The starting design was a nanobody set against a BrnT family toxin from Alphaproteobacteria.

Target: MFSYDDDKREQTLRKHGIDFLDAAEVFASEHLLLPARSEIEQRQIAIGYVEGIAIAVVFTIRDDSIRIITARRARKNEREAYHTHVAQRDAENEKPN

Starting binder: DVQLVESGGGLVQAGGSLRVSCAASGRTSSILFMGWFRQAPGKEREFVAAILWSSGSTYYADSVKGRFTISRDSAKNTVYLQMNSLKPEDTAVYYCAAIVMPGGRSVTTEERYDYWGQGTQVTVSS

Residues are numbered sequentially along each chain, not by an antibody scheme. The binder's CDR1 lay against the target's N-terminus, Phe27 and Ile66, while CDR2 covered the target helix bearing Ala24 and Glu25. CDR3 set Pro102 among hydrophobic side chains and made backbone hydrogen bonds with the target's Ala28 and His31. All structures and outcomes here were computed rather than measured. Each design was built from the best so far, the incumbent.

## Design 1: position 105

As long as Arg105 to Thr was included, the binder was predicted to track the incumbent closely. Arginine had formed a salt bridge with the target's Glu30 but sat near the like-charged Arg89. Threonine only grazed both, so losing attraction and repulsion together may have evened out. The incumbent stayed.

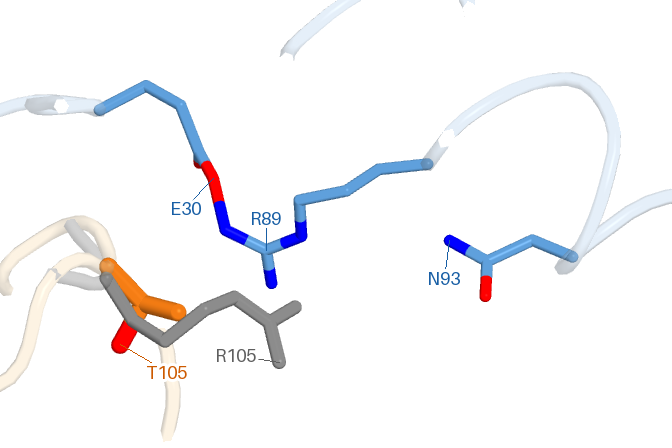
Arg105 to Thr near Glu30 and Arg89, with the old side chain gray, the new one orange and target residues blue. In every panel, a dashed line is a polar contact in that particular model; the text follows the consensus of the predictions, so the two can differ.

## Design 2: positions 104 and 107

Once Gly104 to Val and Val107 to Pro were made, expected binding fell sharply, with no reliable placement on the target. The original residues had made backbone hydrogen bonds to the target's His31 and Ala28, respectively. Valine adds bulk and proline lacks an amide hydrogen, so either could have been responsible.

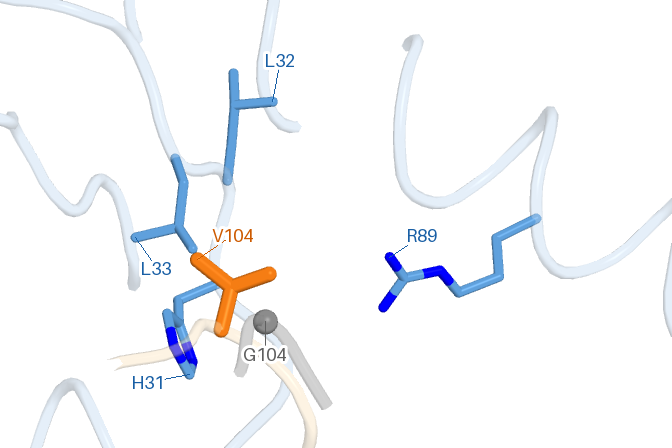
Gly104 to Val, laid onto the incumbent's pose, near the target's His31, Leu33 and Arg89.

## Design 3: position 104

With Gly104 to Leu, predicted binding weakened greatly, and the pose became uncertain. Glycine's backbone had bonded to the target's His31 and Arg89, a close approach that probably left no room for leucine.

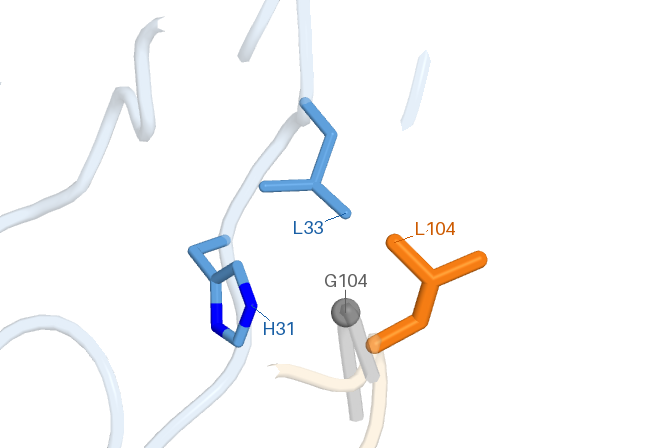
Gly104 to Leu beside the target's His31 and Leu33.

## Design 4: positions 30 and 57

The variant with Ser30 to Phe and Ser57 to Tyr was predicted to bind far less avidly than the incumbent and found no dependable pose. Ser30 had rested against the target's Ser65, and Ser57 had hydrogen-bonded to its Glu25. Either ring might have crowded the interface.

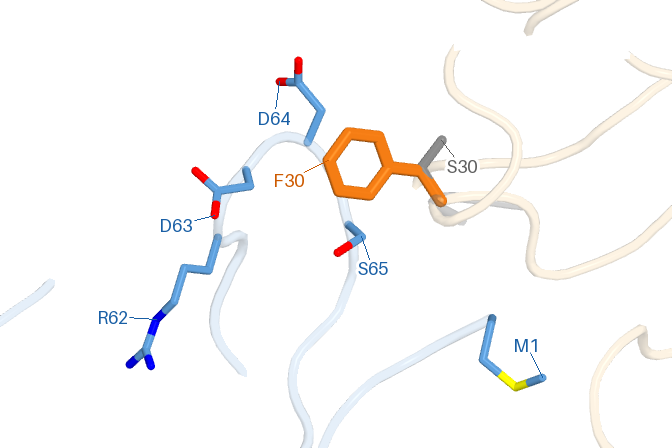
Ser30 to Phe, laid onto the incumbent's pose, near the target's Asp64 and Ser65.

## Design 5: position 104

Introducing Gly104 to Ser made predicted binding weaker. Serine kept the backbone pairing with the target's His31 but lost the bond to Arg89. The binder's Met101 also left the target's Ile61, and Pro102 left Phe27 and Leu33. Even a small side chain apparently displaced the loop, so glycine stayed.

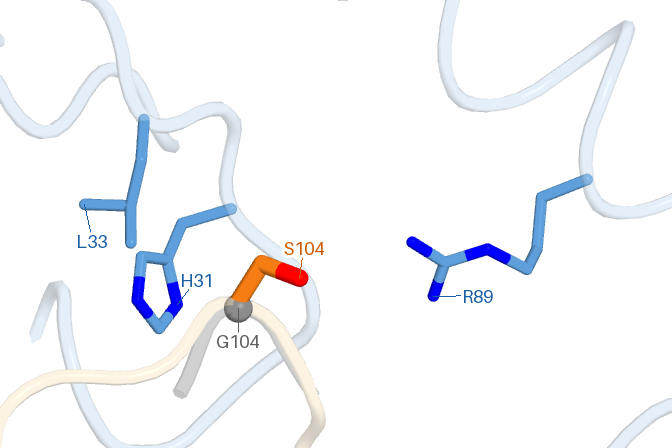
Gly104 to Ser near the target's His31, Leu33 and Arg89.

## Design 6: position 52

With Leu52 to Lys included, the binder was predicted to underperform the incumbent badly, with no trustworthy pose. Leucine had lain against the target's Ala24 and Glu25. Despite that nearby acid, the site probably favored a nonpolar cover over a partly buried charge.

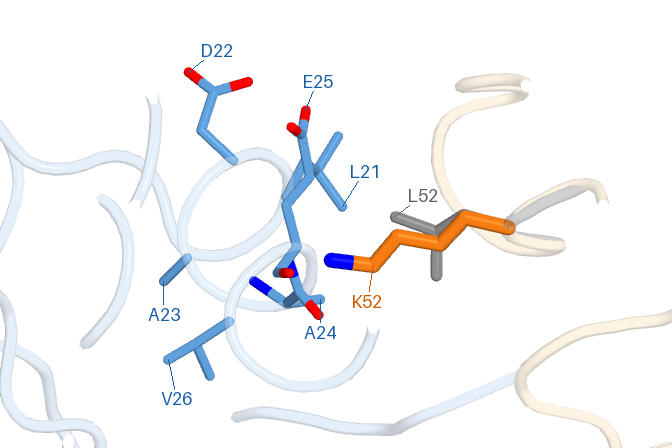
Leu52 to Lys, laid onto the incumbent's pose, near the target's Ala24 and Glu25.

## Design 7: positions 27, 102 and 105

Once Arg27 to Ser, Pro102 to Leu and Arg105 to Pro were combined, expected binding dropped steeply, leaving the pose unresolved. Both arginines had made salt bridges, to the target's Asp64 and Glu30. Pro102 had nestled among its Phe27, Leu33, Phe59, Ile61 and Ile66. Exchanging prolines may have reshaped CDR3, though no change was isolated.

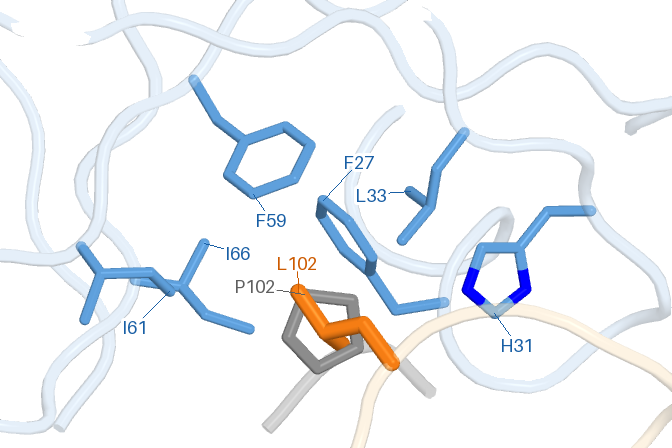
Pro102 to Leu among the target's Phe27, Leu33, Phe59, Ile61 and Ile66.

## Design 8: positions 53, 103 and 105

With Trp53 to Ile, Gly103 to Ile and Arg105 to Asn, predicted binding weakened greatly, and no convincing complex emerged. Trp53 had made no steady contact, Gly103 had only brushed the target's His31 and Leu33, and Arg105's salt bridge had seemed dispensable. The old contacts did not explain this result.

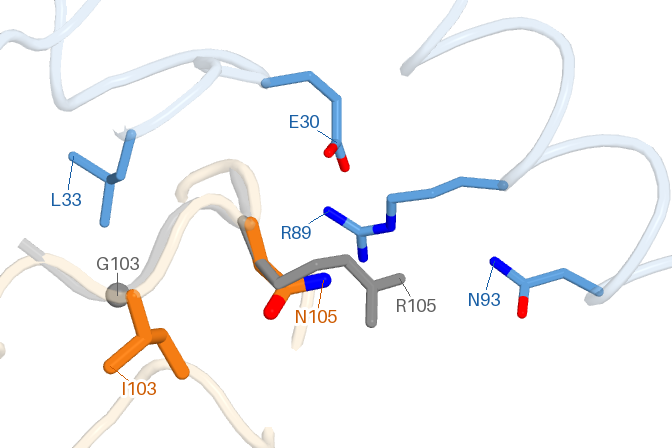
Arg105 to Asn and Gly103 to Ile near the target's Glu30, Leu33 and Arg89.

## Design 9: positions 33, 54 and 105

The variant with Phe33 to Ile, Ser54 to Tyr and Arg105 to Ile was predicted to bind much less avidly, without a settled pose. The binder's Phe33 had covered the target's Phe27 and Ala28, and Ser54 had touched its Phe2. Lost aromatic packing was one possible cause.

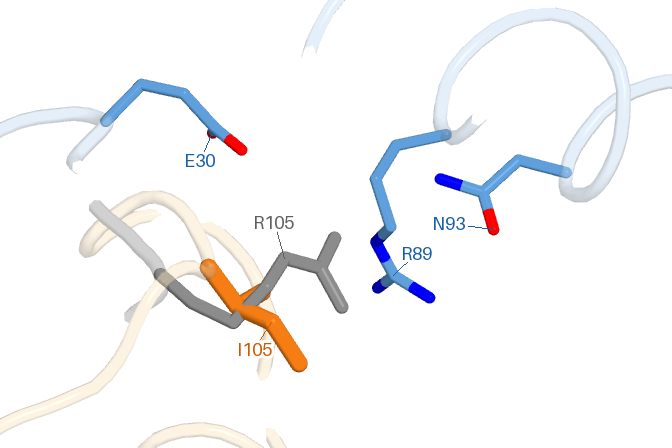
Arg105 to Ile near the target's Glu30 and Arg89.

## Design 10: position 105

Introducing Arg105 to Gly made modelled binding weaker. Glycine merely skimmed the target, while the binder's Met101 lost the target's Ile61 and Pro102 lost Leu33. Since threonine had been tolerated without the salt bridge, added loop flexibility was the likelier cause. Arginine stayed.

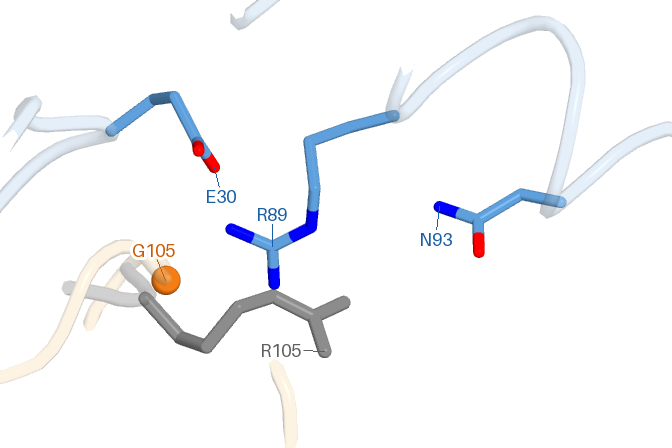
Arg105 to Gly near the target's Glu30 and Arg89.

## Design 11: position 54

As long as Ser54 to Arg was included, the binder was predicted to outbind the incumbent. Serine had touched only the target's Phe2. Arginine stretched along Met1, Phe2 and Tyr4, hydrogen-bonding to Tyr4 and the Phe2 backbone, and the binder's Leu32 also gained contact with Phe2. A long side chain with a hydrogen-bonding tip apparently suited this exposed segment. This design became the incumbent.

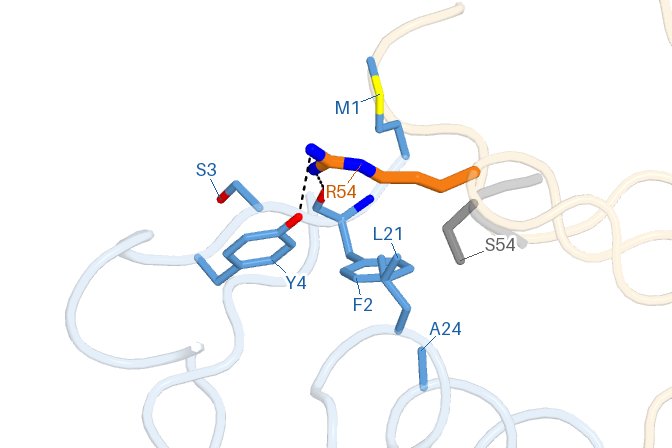
Ser54 to Arg beside the target's Met1, Phe2 and Tyr4.

## Design 12: positions 27, 32 and 103

Once Arg27 to Leu, Leu32 to Phe and Gly103 to Ala were made, expected binding increased. Phe32 met the same target residues as leucine had, Phe2, Phe27 and Ile66, perhaps filling that hydrophobic patch better. Leu27 gave up the salt bridge to the target's Asp64, which the binder's Met101 now touched. Ala103 remained peripheral, and Pro102 lost contact with the target's His31 and Leu33. Credit could not be divided, and all three changes were carried forward.

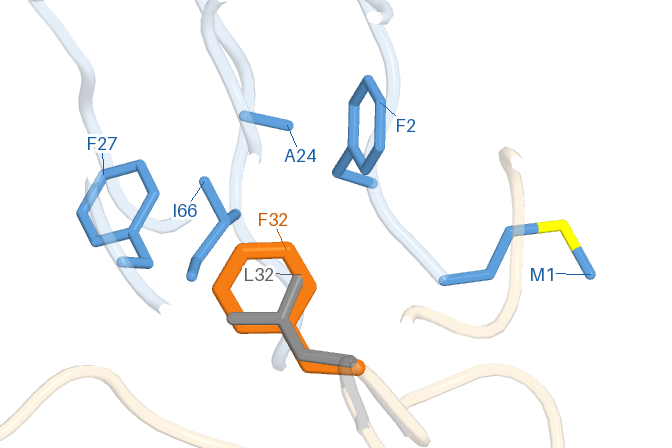
Leu32 to Phe among the target's Phe2, Phe27 and Ile66.

## Design 13: positions 33 and 59

With Phe33 to Asp and Tyr59 to Trp, predicted binding fell a long way, and the placement was unreliable. Both original rings had contacted the target's Ala28. Aspartate would bring charge to a nonpolar patch, while tryptophan might not have fitted.

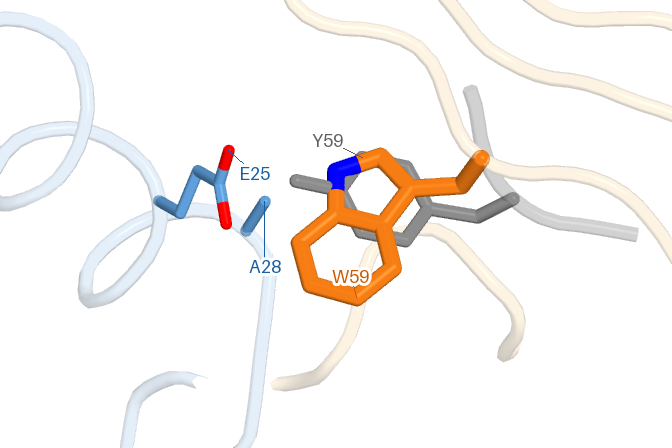
Tyr59 to Trp near the target's Glu25 and Ala28.

## Design 14: positions 27, 31 and 32

The variant with Leu27 to Val, Ile31 to Tyr and Phe32 to Tyr was predicted to bind far less avidly, with no credible pose. Leu27 had made little contact, but Ile31 had paired backbones with the target's Met1. Tyrosine at 31 might have disturbed that pairing, or at 32 buried a hydroxyl in the hydrophobic patch.

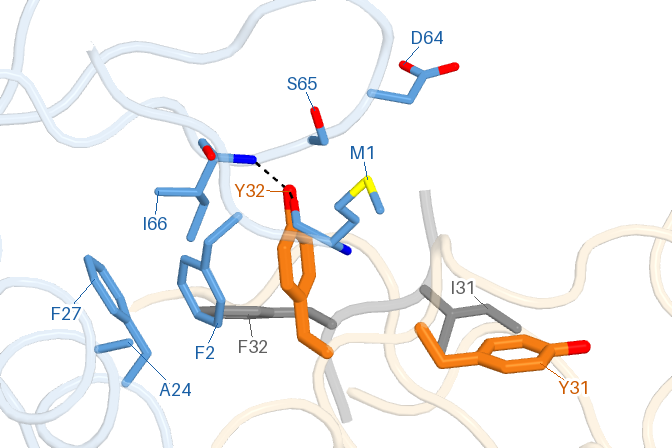
Phe32 to Tyr and Ile31 to Tyr near the target's Met1, Phe2, Phe27 and Ile66.

## Design 15: positions 57 and 103

Adding Ser57 to Tyr and Ala103 to Ser made predicted binding tighter. Tyrosine traded serine's hydrogen bond with the target's Glu25 for one with Asp22 and lay against both. The binder's Ser55 gained a bond to the target's Leu21 backbone. Ser103 remained peripheral, so tyrosine was the likelier contributor, which cast suspicion on Phe30 in design 4, although the backgrounds differed. Both changes were kept.

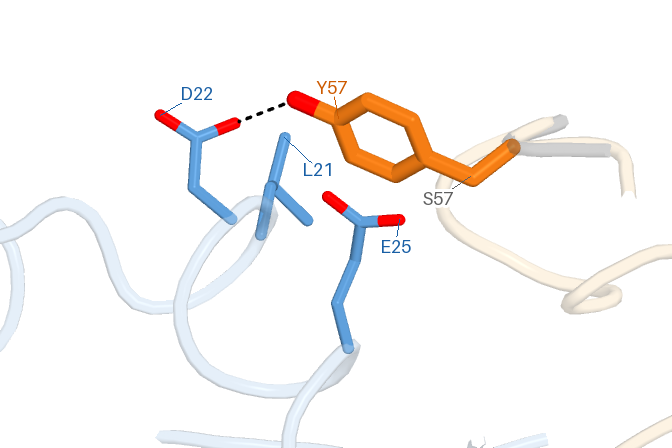
Ser57 to Tyr beside the target's Leu21, Asp22 and Glu25.

## Design 16: positions 33, 57 and 112

With Phe33 to Met, Tyr57 to Thr and Arg112 to Val included, the binder was predicted to trail the incumbent widely and could not be placed reliably. The changes removed the ring against the target's Phe27, the reach to its Asp22, and arginine's hydrogen bond to its Phe27 backbone. Any of these losses could have mattered.

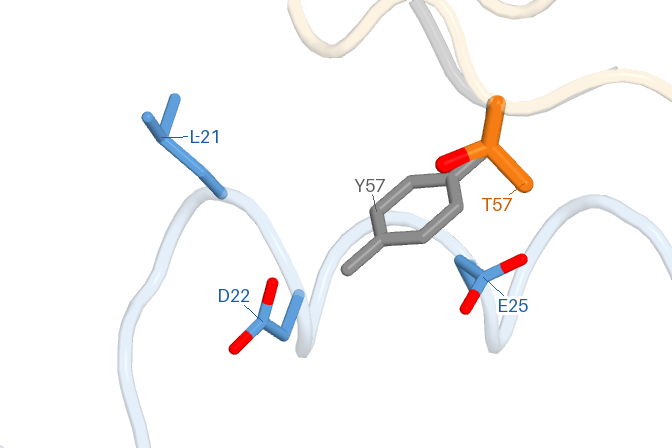
Tyr57 to Thr, laid onto the incumbent's pose, near the target's Asp22 and Glu25.

## What the predictions favored

Design 15 was the best overall, with a confidently modelled interface and predicted binding far better than the start. It carried Leu27, Phe32, Arg54, Tyr57 and Ser103.

Final binder: DVQLVESGGGLVQAGGSLRVSCAASGLTSSIFFMGWFRQAPGKEREFVAAILWRSGYTYYADSVKGRFTISRDSAKNTVYLQMNSLKPEDTAVYYCAAIVMPSGRSVTTEERYDYWGQGTQVTVSS

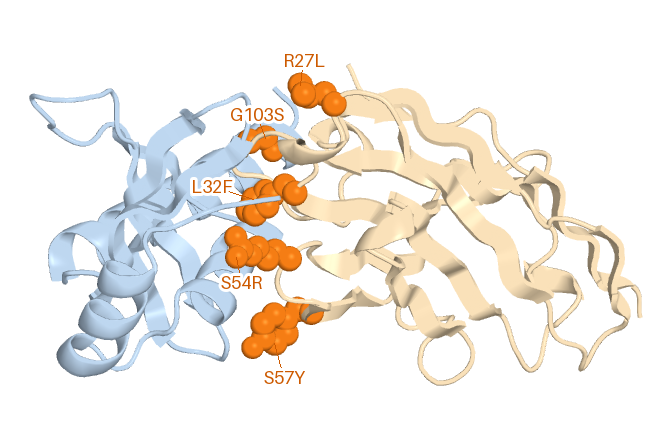
The final complex, with the target pale blue, the binder pale orange and side chains that differ from the start as orange spheres.

The predictions favored nonpolar binder residues at the center: Phe32, Phe33 and Pro102 around the target's Phe27, and Leu52 over its Ala24. At the rim they favored long hydrogen-bonding side chains, with Arg54 reaching the target's N-terminus and, less certainly, Tyr57 reaching its Asp22. Backbone bonds from the binder's Ser29, Ile31, Gly104 and Val107 held the loops against the target, whereas the starting salt bridges appeared dispensable.

The clearest things to avoid in the binder were a side chain at 104, lysine at 52 and glycine at 105. Replacing Phe33 or Pro102 also looked risky, though neither was changed alone.